Nanobody substitutions against an Acidimicrobiales transcriptional repressor

The target is a transcriptional repressor from Acidimicrobiales, possibly a single domain of it.

Target sequence: MSGHPDHLDASAILARLRIDGARVTASRVAVVEELVGSPTHHLTASELLESLRVHRPGFQESTVYRTLDRLVEVGAVTRIEVDGGPAVFHLASAAHHHVVCERCGRVVGVPASLLDAVAARLRRDHGFELRADAVTLPGRCVDCETEHPADVGGHGAGG

The site is mostly helical. One stretch of the target presents Glu61, Tyr65, Arg66, Asp69, Arg70, Val72 and Glu73, with strand residues Arg79 and Phe89 and loop residues Arg23 and Thr25 nearby. The binder is a 122-residue nanobody (VHH), numbered sequentially along its chain.

Starting design: QVQLQESGGGLVQAGGSLRLSCAVSGSSSSIYIMDWYRQAPGKQRELVASLYRAGTTRYADSVKGRFTITRDNAKNTVYLQMNSLKPEDTAVYYCHAQEDVDDDEDGAEQYWGQGTQVTVSS

At the start, the binder's CDR2 loop gathers around target Asp69, while its acidic CDR3 reaches toward the target's arginines. All structures and binding effects described here are computed predictions, not laboratory measurements. Each design is made from the running best and compared with it.

Design 1. Y32I with Y52P is a large predicted loss for binding. In the starting binder, Tyr32 of CDR1 hydrogen-bonds to target Asp69 and the Arg66 backbone, and Tyr52 of CDR2 lies against target Tyr65, Arg66 and Asp69. The variant has no reliable placement on the target. Both rings are gone and proline may distort CDR2, but the effects cannot be separated.

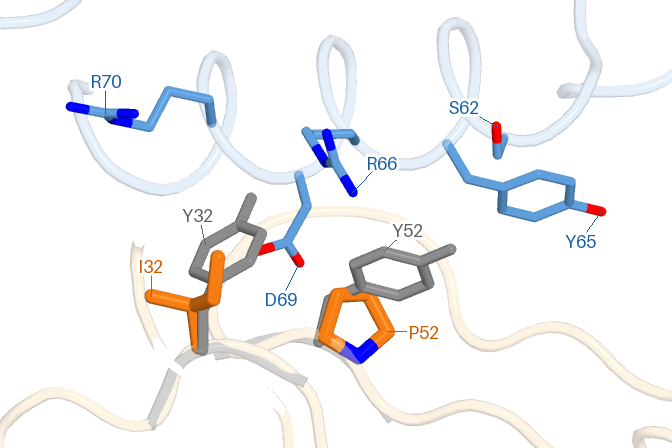
Y32I and Y52P laid onto the earlier pose, with old side chains gray, new ones orange and target residues, including Tyr65, Arg66 and Asp69, blue. In every panel, a dashed line is a polar contact in that particular model; the text counts only contacts that most of the models share.

Design 2. Predicted binding after D104K is far worse than that of the running best. Binder Asp104, in CDR3, hydrogen-bonds to target Thr63 and forms a salt bridge with Arg66. With lysine, no dependable complex emerges, plausibly because this arginine-rich surface repels the added positive charge.

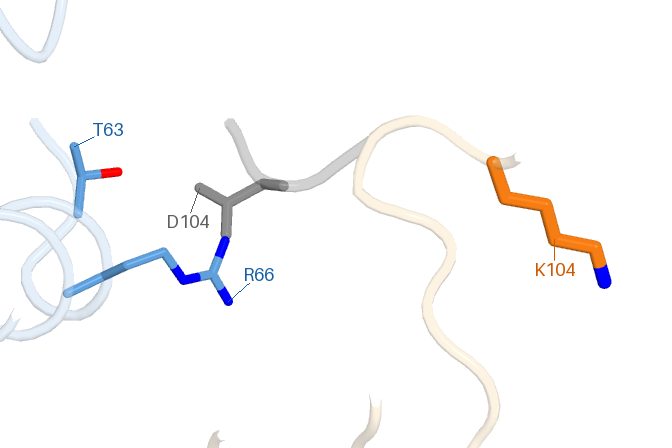
D104K laid onto the earlier pose, beside target Thr63 and Arg66.

Design 3. Y32F and T56M together make the nanobody bind far worse in the prediction, and its position becomes uncertain. Binder Thr56, in CDR2, rests against target Tyr65 and Phe89 and hydrogen-bonds to Asp69 and Arg79. Each substitution removes a hydroxyl that bonds to target Asp69, and methionine also needs more room. Either change could be responsible.

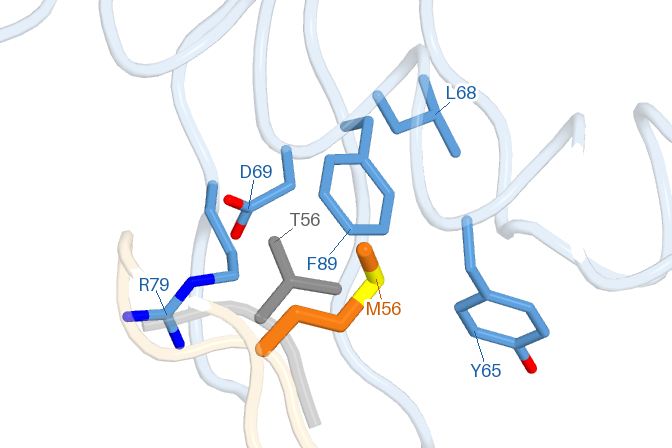
T56M among target Tyr65, Asp69, Arg79 and Phe89.

Design 4. G107Y in the binder is expected to lower affinity sharply. Gly107, in CDR3, has no lasting contact with the target, so lost contacts do not explain why the variant finds no clear binding position. A bulky ring here may disturb the shape of the loop.

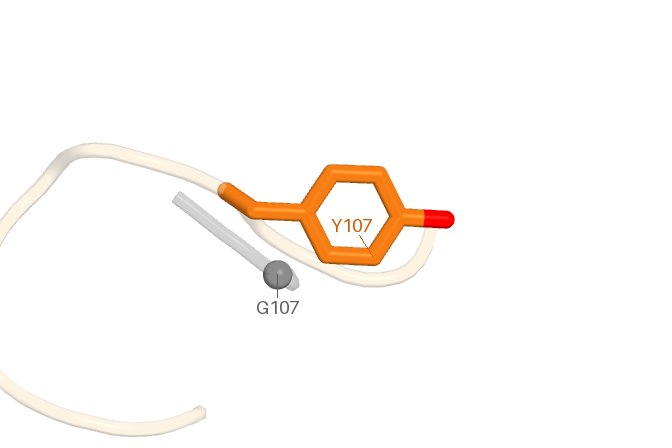
G107Y laid onto the earlier pose, with no target residue close enough to draw.

Design 5. The I31G, G107N variant is predicted to bind better and becomes the running best. Neither binder position, in CDR1 and CDR3 respectively, touches the target steadily before or after. Elsewhere, binder Tyr32 loses its hydrogen bonds to the target, and binder Asp100 loses its salt bridge to target Arg70. These changes do not explain the gain, which may come indirectly from loop shape through either substitution.

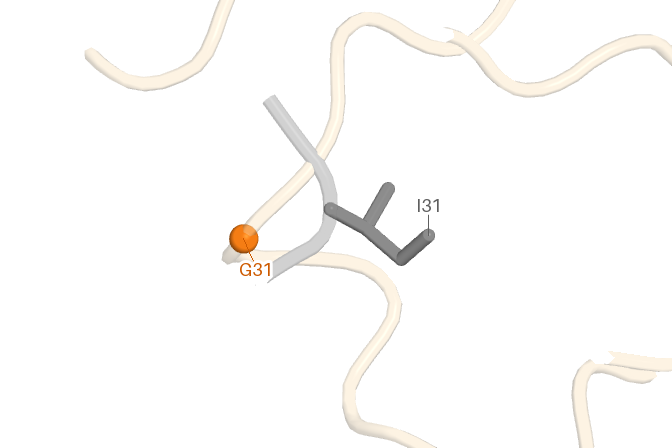
I31G, with no target residue close enough to draw.

Design 6. R58L with D102Y is a large loss for predicted binding. In the running best, binder Arg58 of CDR2 lies against target Tyr65 and pairs with Glu61. Binder Asp102 of CDR3 nestles against target Ala22, Arg23 and Arg28 and forms salt bridges with Arg28 and Arg70. The variant cannot be placed reliably, probably because uncharged side chains give up charge pairing in one or both loops.

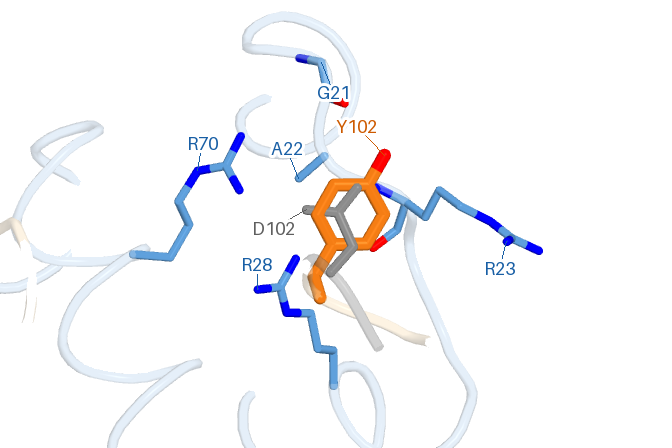
D102Y laid onto the earlier pose, near target Ala22, Arg23, Arg28 and Arg70.

Design 7. Modelled binding after D102T is far worse than that of the running best, with no well-defined complex. Changing binder Asp102 is therefore enough by itself to do the damage. Threonine cannot form salt bridges with target Arg28 and Arg70. That likely matters in this particular background, where binder Asp100 no longer pairs with target Arg70.

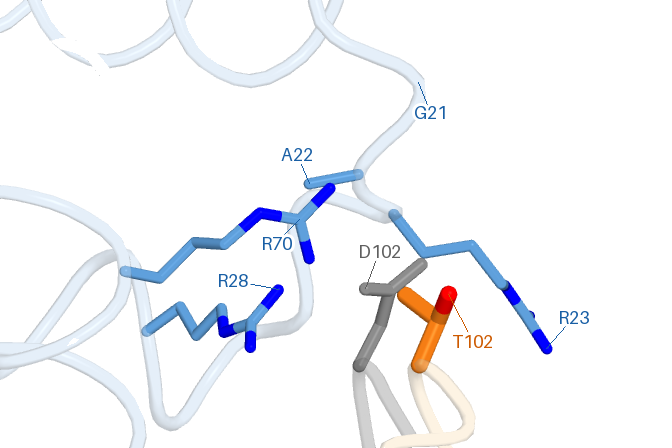
D102T laid onto the earlier pose, near target Arg23, Arg28 and Arg70.

Design 8. Y52I and T56V make the nanobody bind far worse, as computed, and leave its placement unresolved. At binder position 52, isoleucine replaces the ring that covers target Tyr65, Arg66 and Asp69. Valine keeps the shape of binder Thr56 but lacks the hydroxyl for bonding to target Asp69 and Arg79. Plain hydrocarbon seems a poor match for this polar patch, though neither substitution is tested alone.

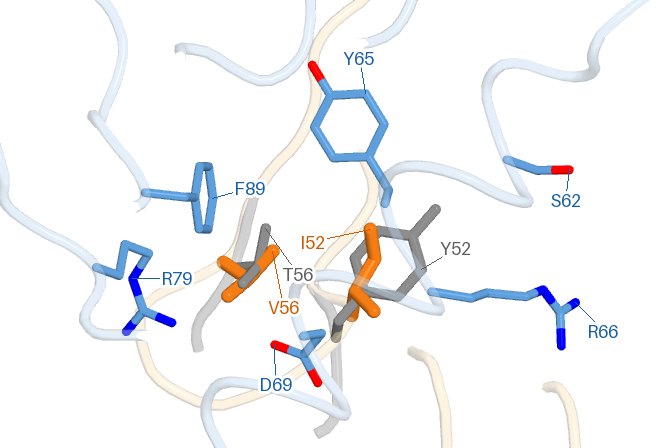
T56V and Y52I laid onto the earlier pose, with target Tyr65, Arg66, Asp69 and Arg79.

Design 9. R53K with A54K in CDR2 is expected to lower affinity greatly. Binder Arg53 forms a salt bridge with target Glu73. Binder Ala54 fits against target Asp69 and Glu73, with its backbone bonded to Asp69 and Arg79. The variant settles into no convincing position. Lysine preserves the charge at 53, so crowding at 54 is the likelier cause, but this is an inference.

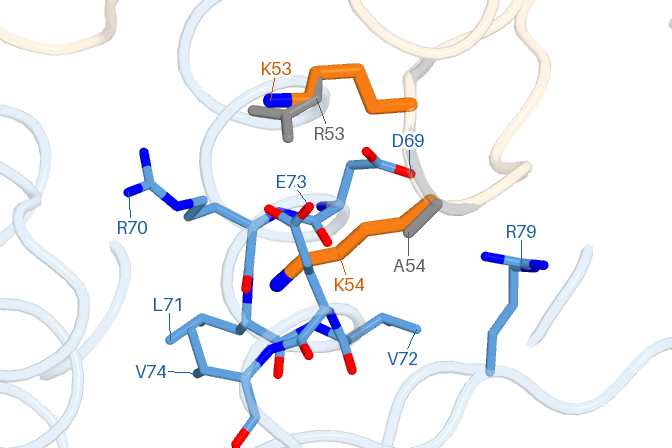
A54K and R53K laid onto the earlier pose, with target Asp69, Val72, Glu73 and Arg79.

Design 10. The T56G, D104L variant is predicted to bind far worse, and its place on the target is uncertain. Glycine strips binder position 56 of the side chain that meets target Tyr65, Asp69, Arg79 and Phe89. Binder Asp104 has no stable contact in the running best, which points toward T56G, although leucine could also unsettle CDR3.

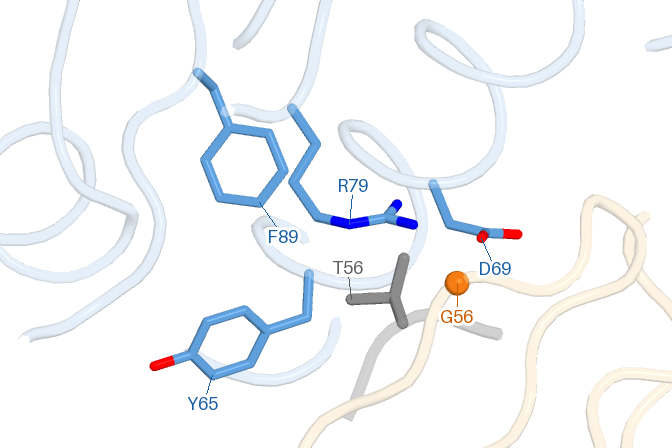
T56G with target Tyr65, Asp69, Arg79 and Phe89.

Design 11. Q98I with V101Y, both in CDR3, is a predicted gain for binding, and both are carried forward. Binder Gln98 hydrogen-bonds to target Arg66, whereas Ile98 makes no steady contact. Binder Val101 only grazes that arginine, whereas Tyr101 lies against it and bonds to it through backbone and side chain. Binder Asp100 gains salt bridges to target Arg28 and Arg70, while binder Asp102 trades target Arg70 for Arg23. A closer fit of CDR3 around the arginines probably explains the gain, though neither substitution can take sole credit.

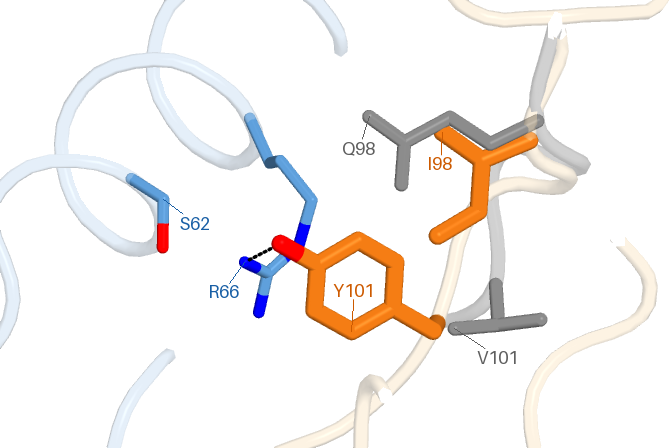
V101Y and Q98I with target Ser62 and Arg66.

Design 12. Predicted binding after D103E is on par with that of the running best, so the substitution is not kept. Binder Asp103, in CDR3, only brushes target Ser27, Thr63 and Arg66. The longer glutamate keeps the charge and hydrogen-bonds to target Ser27, while binder Tyr101 loses its side-chain bond to target Arg66. The changes may offset each other, or both may be minor.

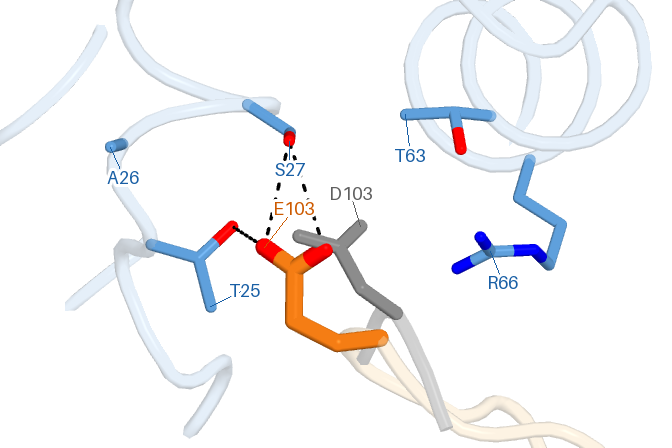
D103E with target Thr25, Ser27, Thr63 and Arg66.

Design 13. D100Q and D102E make the nanobody bind far worse in the prediction. Binder Asp100 forms salt bridges with target Arg28, Arg66 and Arg70, but neutral Gln100 hardly reaches the target. Binder Glu102 leaves target Arg23 to pair with Arg28 and Arg70, and binder Tyr101 loses its hydrogen bonds to target Arg66. An acid at 102 apparently cannot make up for the loop's weakened hold on target Arg66.

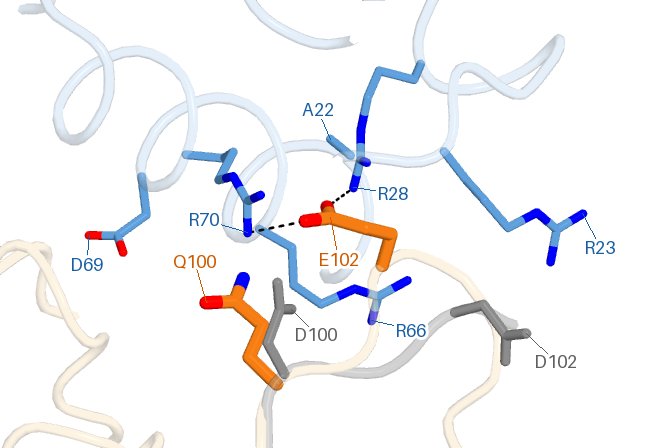
D102E and D100Q, with the old binder laid onto the new pose, near target Arg23, Arg28, Arg66 and Arg70.

Design 14. Y52M with Y101W is expected to lower affinity. Binder Met52 still lies against target Tyr65, Arg66 and Asp69, but binder Trp101 only skims target Arg28 and Arg66. Binder Asp100 and Asp102 lose their bonds to target Arg66, which pairs with binder Glu105 instead. This suggests that the larger ring fits CDR3 poorly, although methionine may contribute.

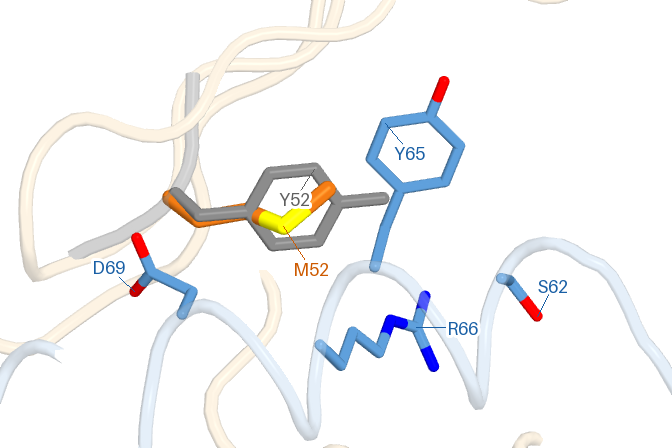
Y52M with target Ser62, Tyr65, Arg66 and Asp69.

Design 15. The G55H variant is modelled to bind far worse, with no trustworthy arrangement on the target. Binder Gly55 belongs to the run of CDR2 backbone that hydrogen-bonds to target Asp69. Glycine allows turns that other residues strain to adopt, so histidine may bend or crowd this segment.

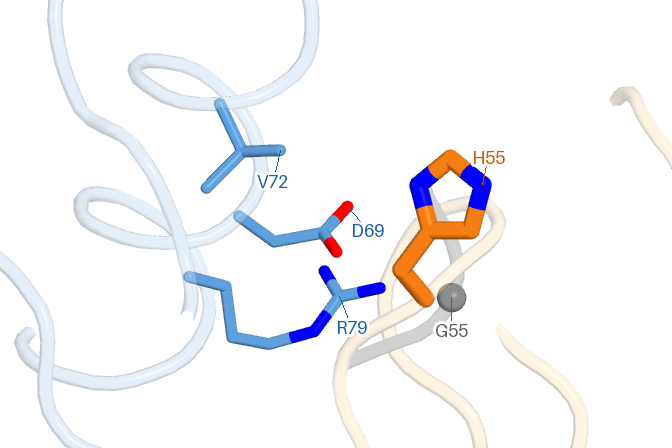
G55H laid onto the earlier pose, near target Asp69, Val72 and Arg79.

Design 16. D102G is a predicted gain for binding and joins the running best. Binder position 102 gives up its packing and salt bridge with target Arg23 but keeps its backbone bond to Arg66. Binder Asp103 now rests on target Thr25, and binder Tyr101 loses its side-chain bond to target Arg66. Unlike in design 7, binder Asp100 already pairs with target Arg28 and Arg70. The acid at 102 is thus probably dispensable, and glycine may let the loop settle better.

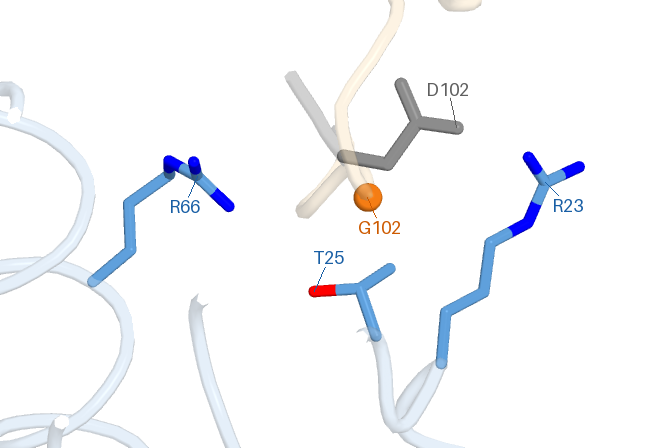
D102G with target Arg23, Thr25 and Arg66.

Design 17. Computed binding after D103S is far worse than that of the running best. Binder Asp103 sits against target Thr25 and hydrogen-bonds to Ser27, while the serine variant has no secure placement. Glutamate is tolerated in design 12, so the negative charge may be what matters, although the backgrounds differ.

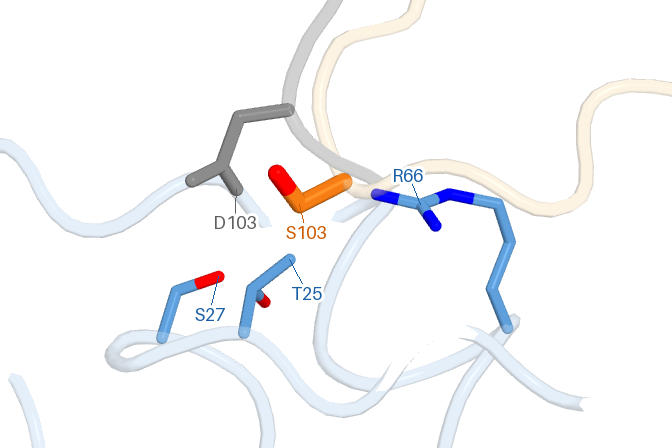
D103S laid onto the earlier pose, near target Thr25, Ser27 and Arg66.

The overall best is design 16, which carries I31G, Q98I, V101Y, D102G and G107N. It is predicted to bind far better than the starting design, and its interface is modelled with confidence.

Final sequence: QVQLQESGGGLVQAGGSLRLSCAVSGSSSSGYIMDWYRQAPGKQRELVASLYRAGTTRYADSVKGRFTITRDNAKNTVYLQMNSLKPEDTAVYYCHAIEDYGDDEDNAEQYWGQGTQVTVSS

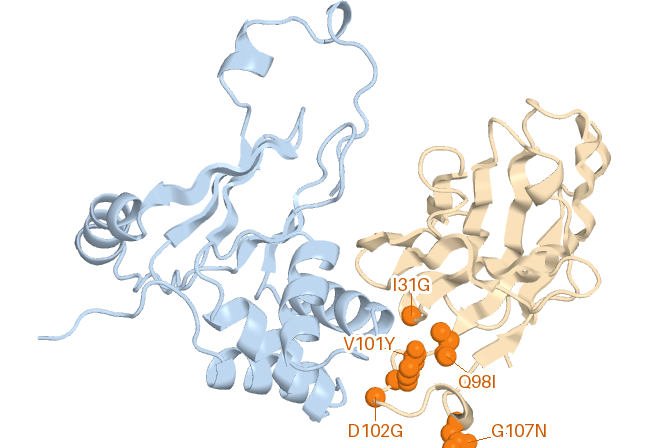
The whole final complex, with the target pale blue, the binder pale orange and side chains that differ from the start as orange spheres.

The predictions favor a compact CDR2 whose backbone, from binder Arg53 to Thr56, wraps target Asp69. In the binder, this means small residues at 54 and 55, a threonine hydroxyl at 56 and a broad side chain such as tyrosine at 52. Arginines at 53 and 58 face target Glu73 and Glu61. Apart from binder Gly55, these preferences rest on contacts and paired substitutions.

In CDR3, the predictions favor binder Asp100 among target Arg28, Arg66 and Arg70, binder Tyr101 against target Arg66, and an acid at binder position 103. Glycine at binder position 102 helps in a loop where Asp100 already holds those arginines. The binder changes to avoid are added bulk in the CDR2 turn, loss of the hydroxyl at 56, lysine at 104, tyrosine at 107, and removal of an acid that leaves target Arg28 and Arg70 without a partner.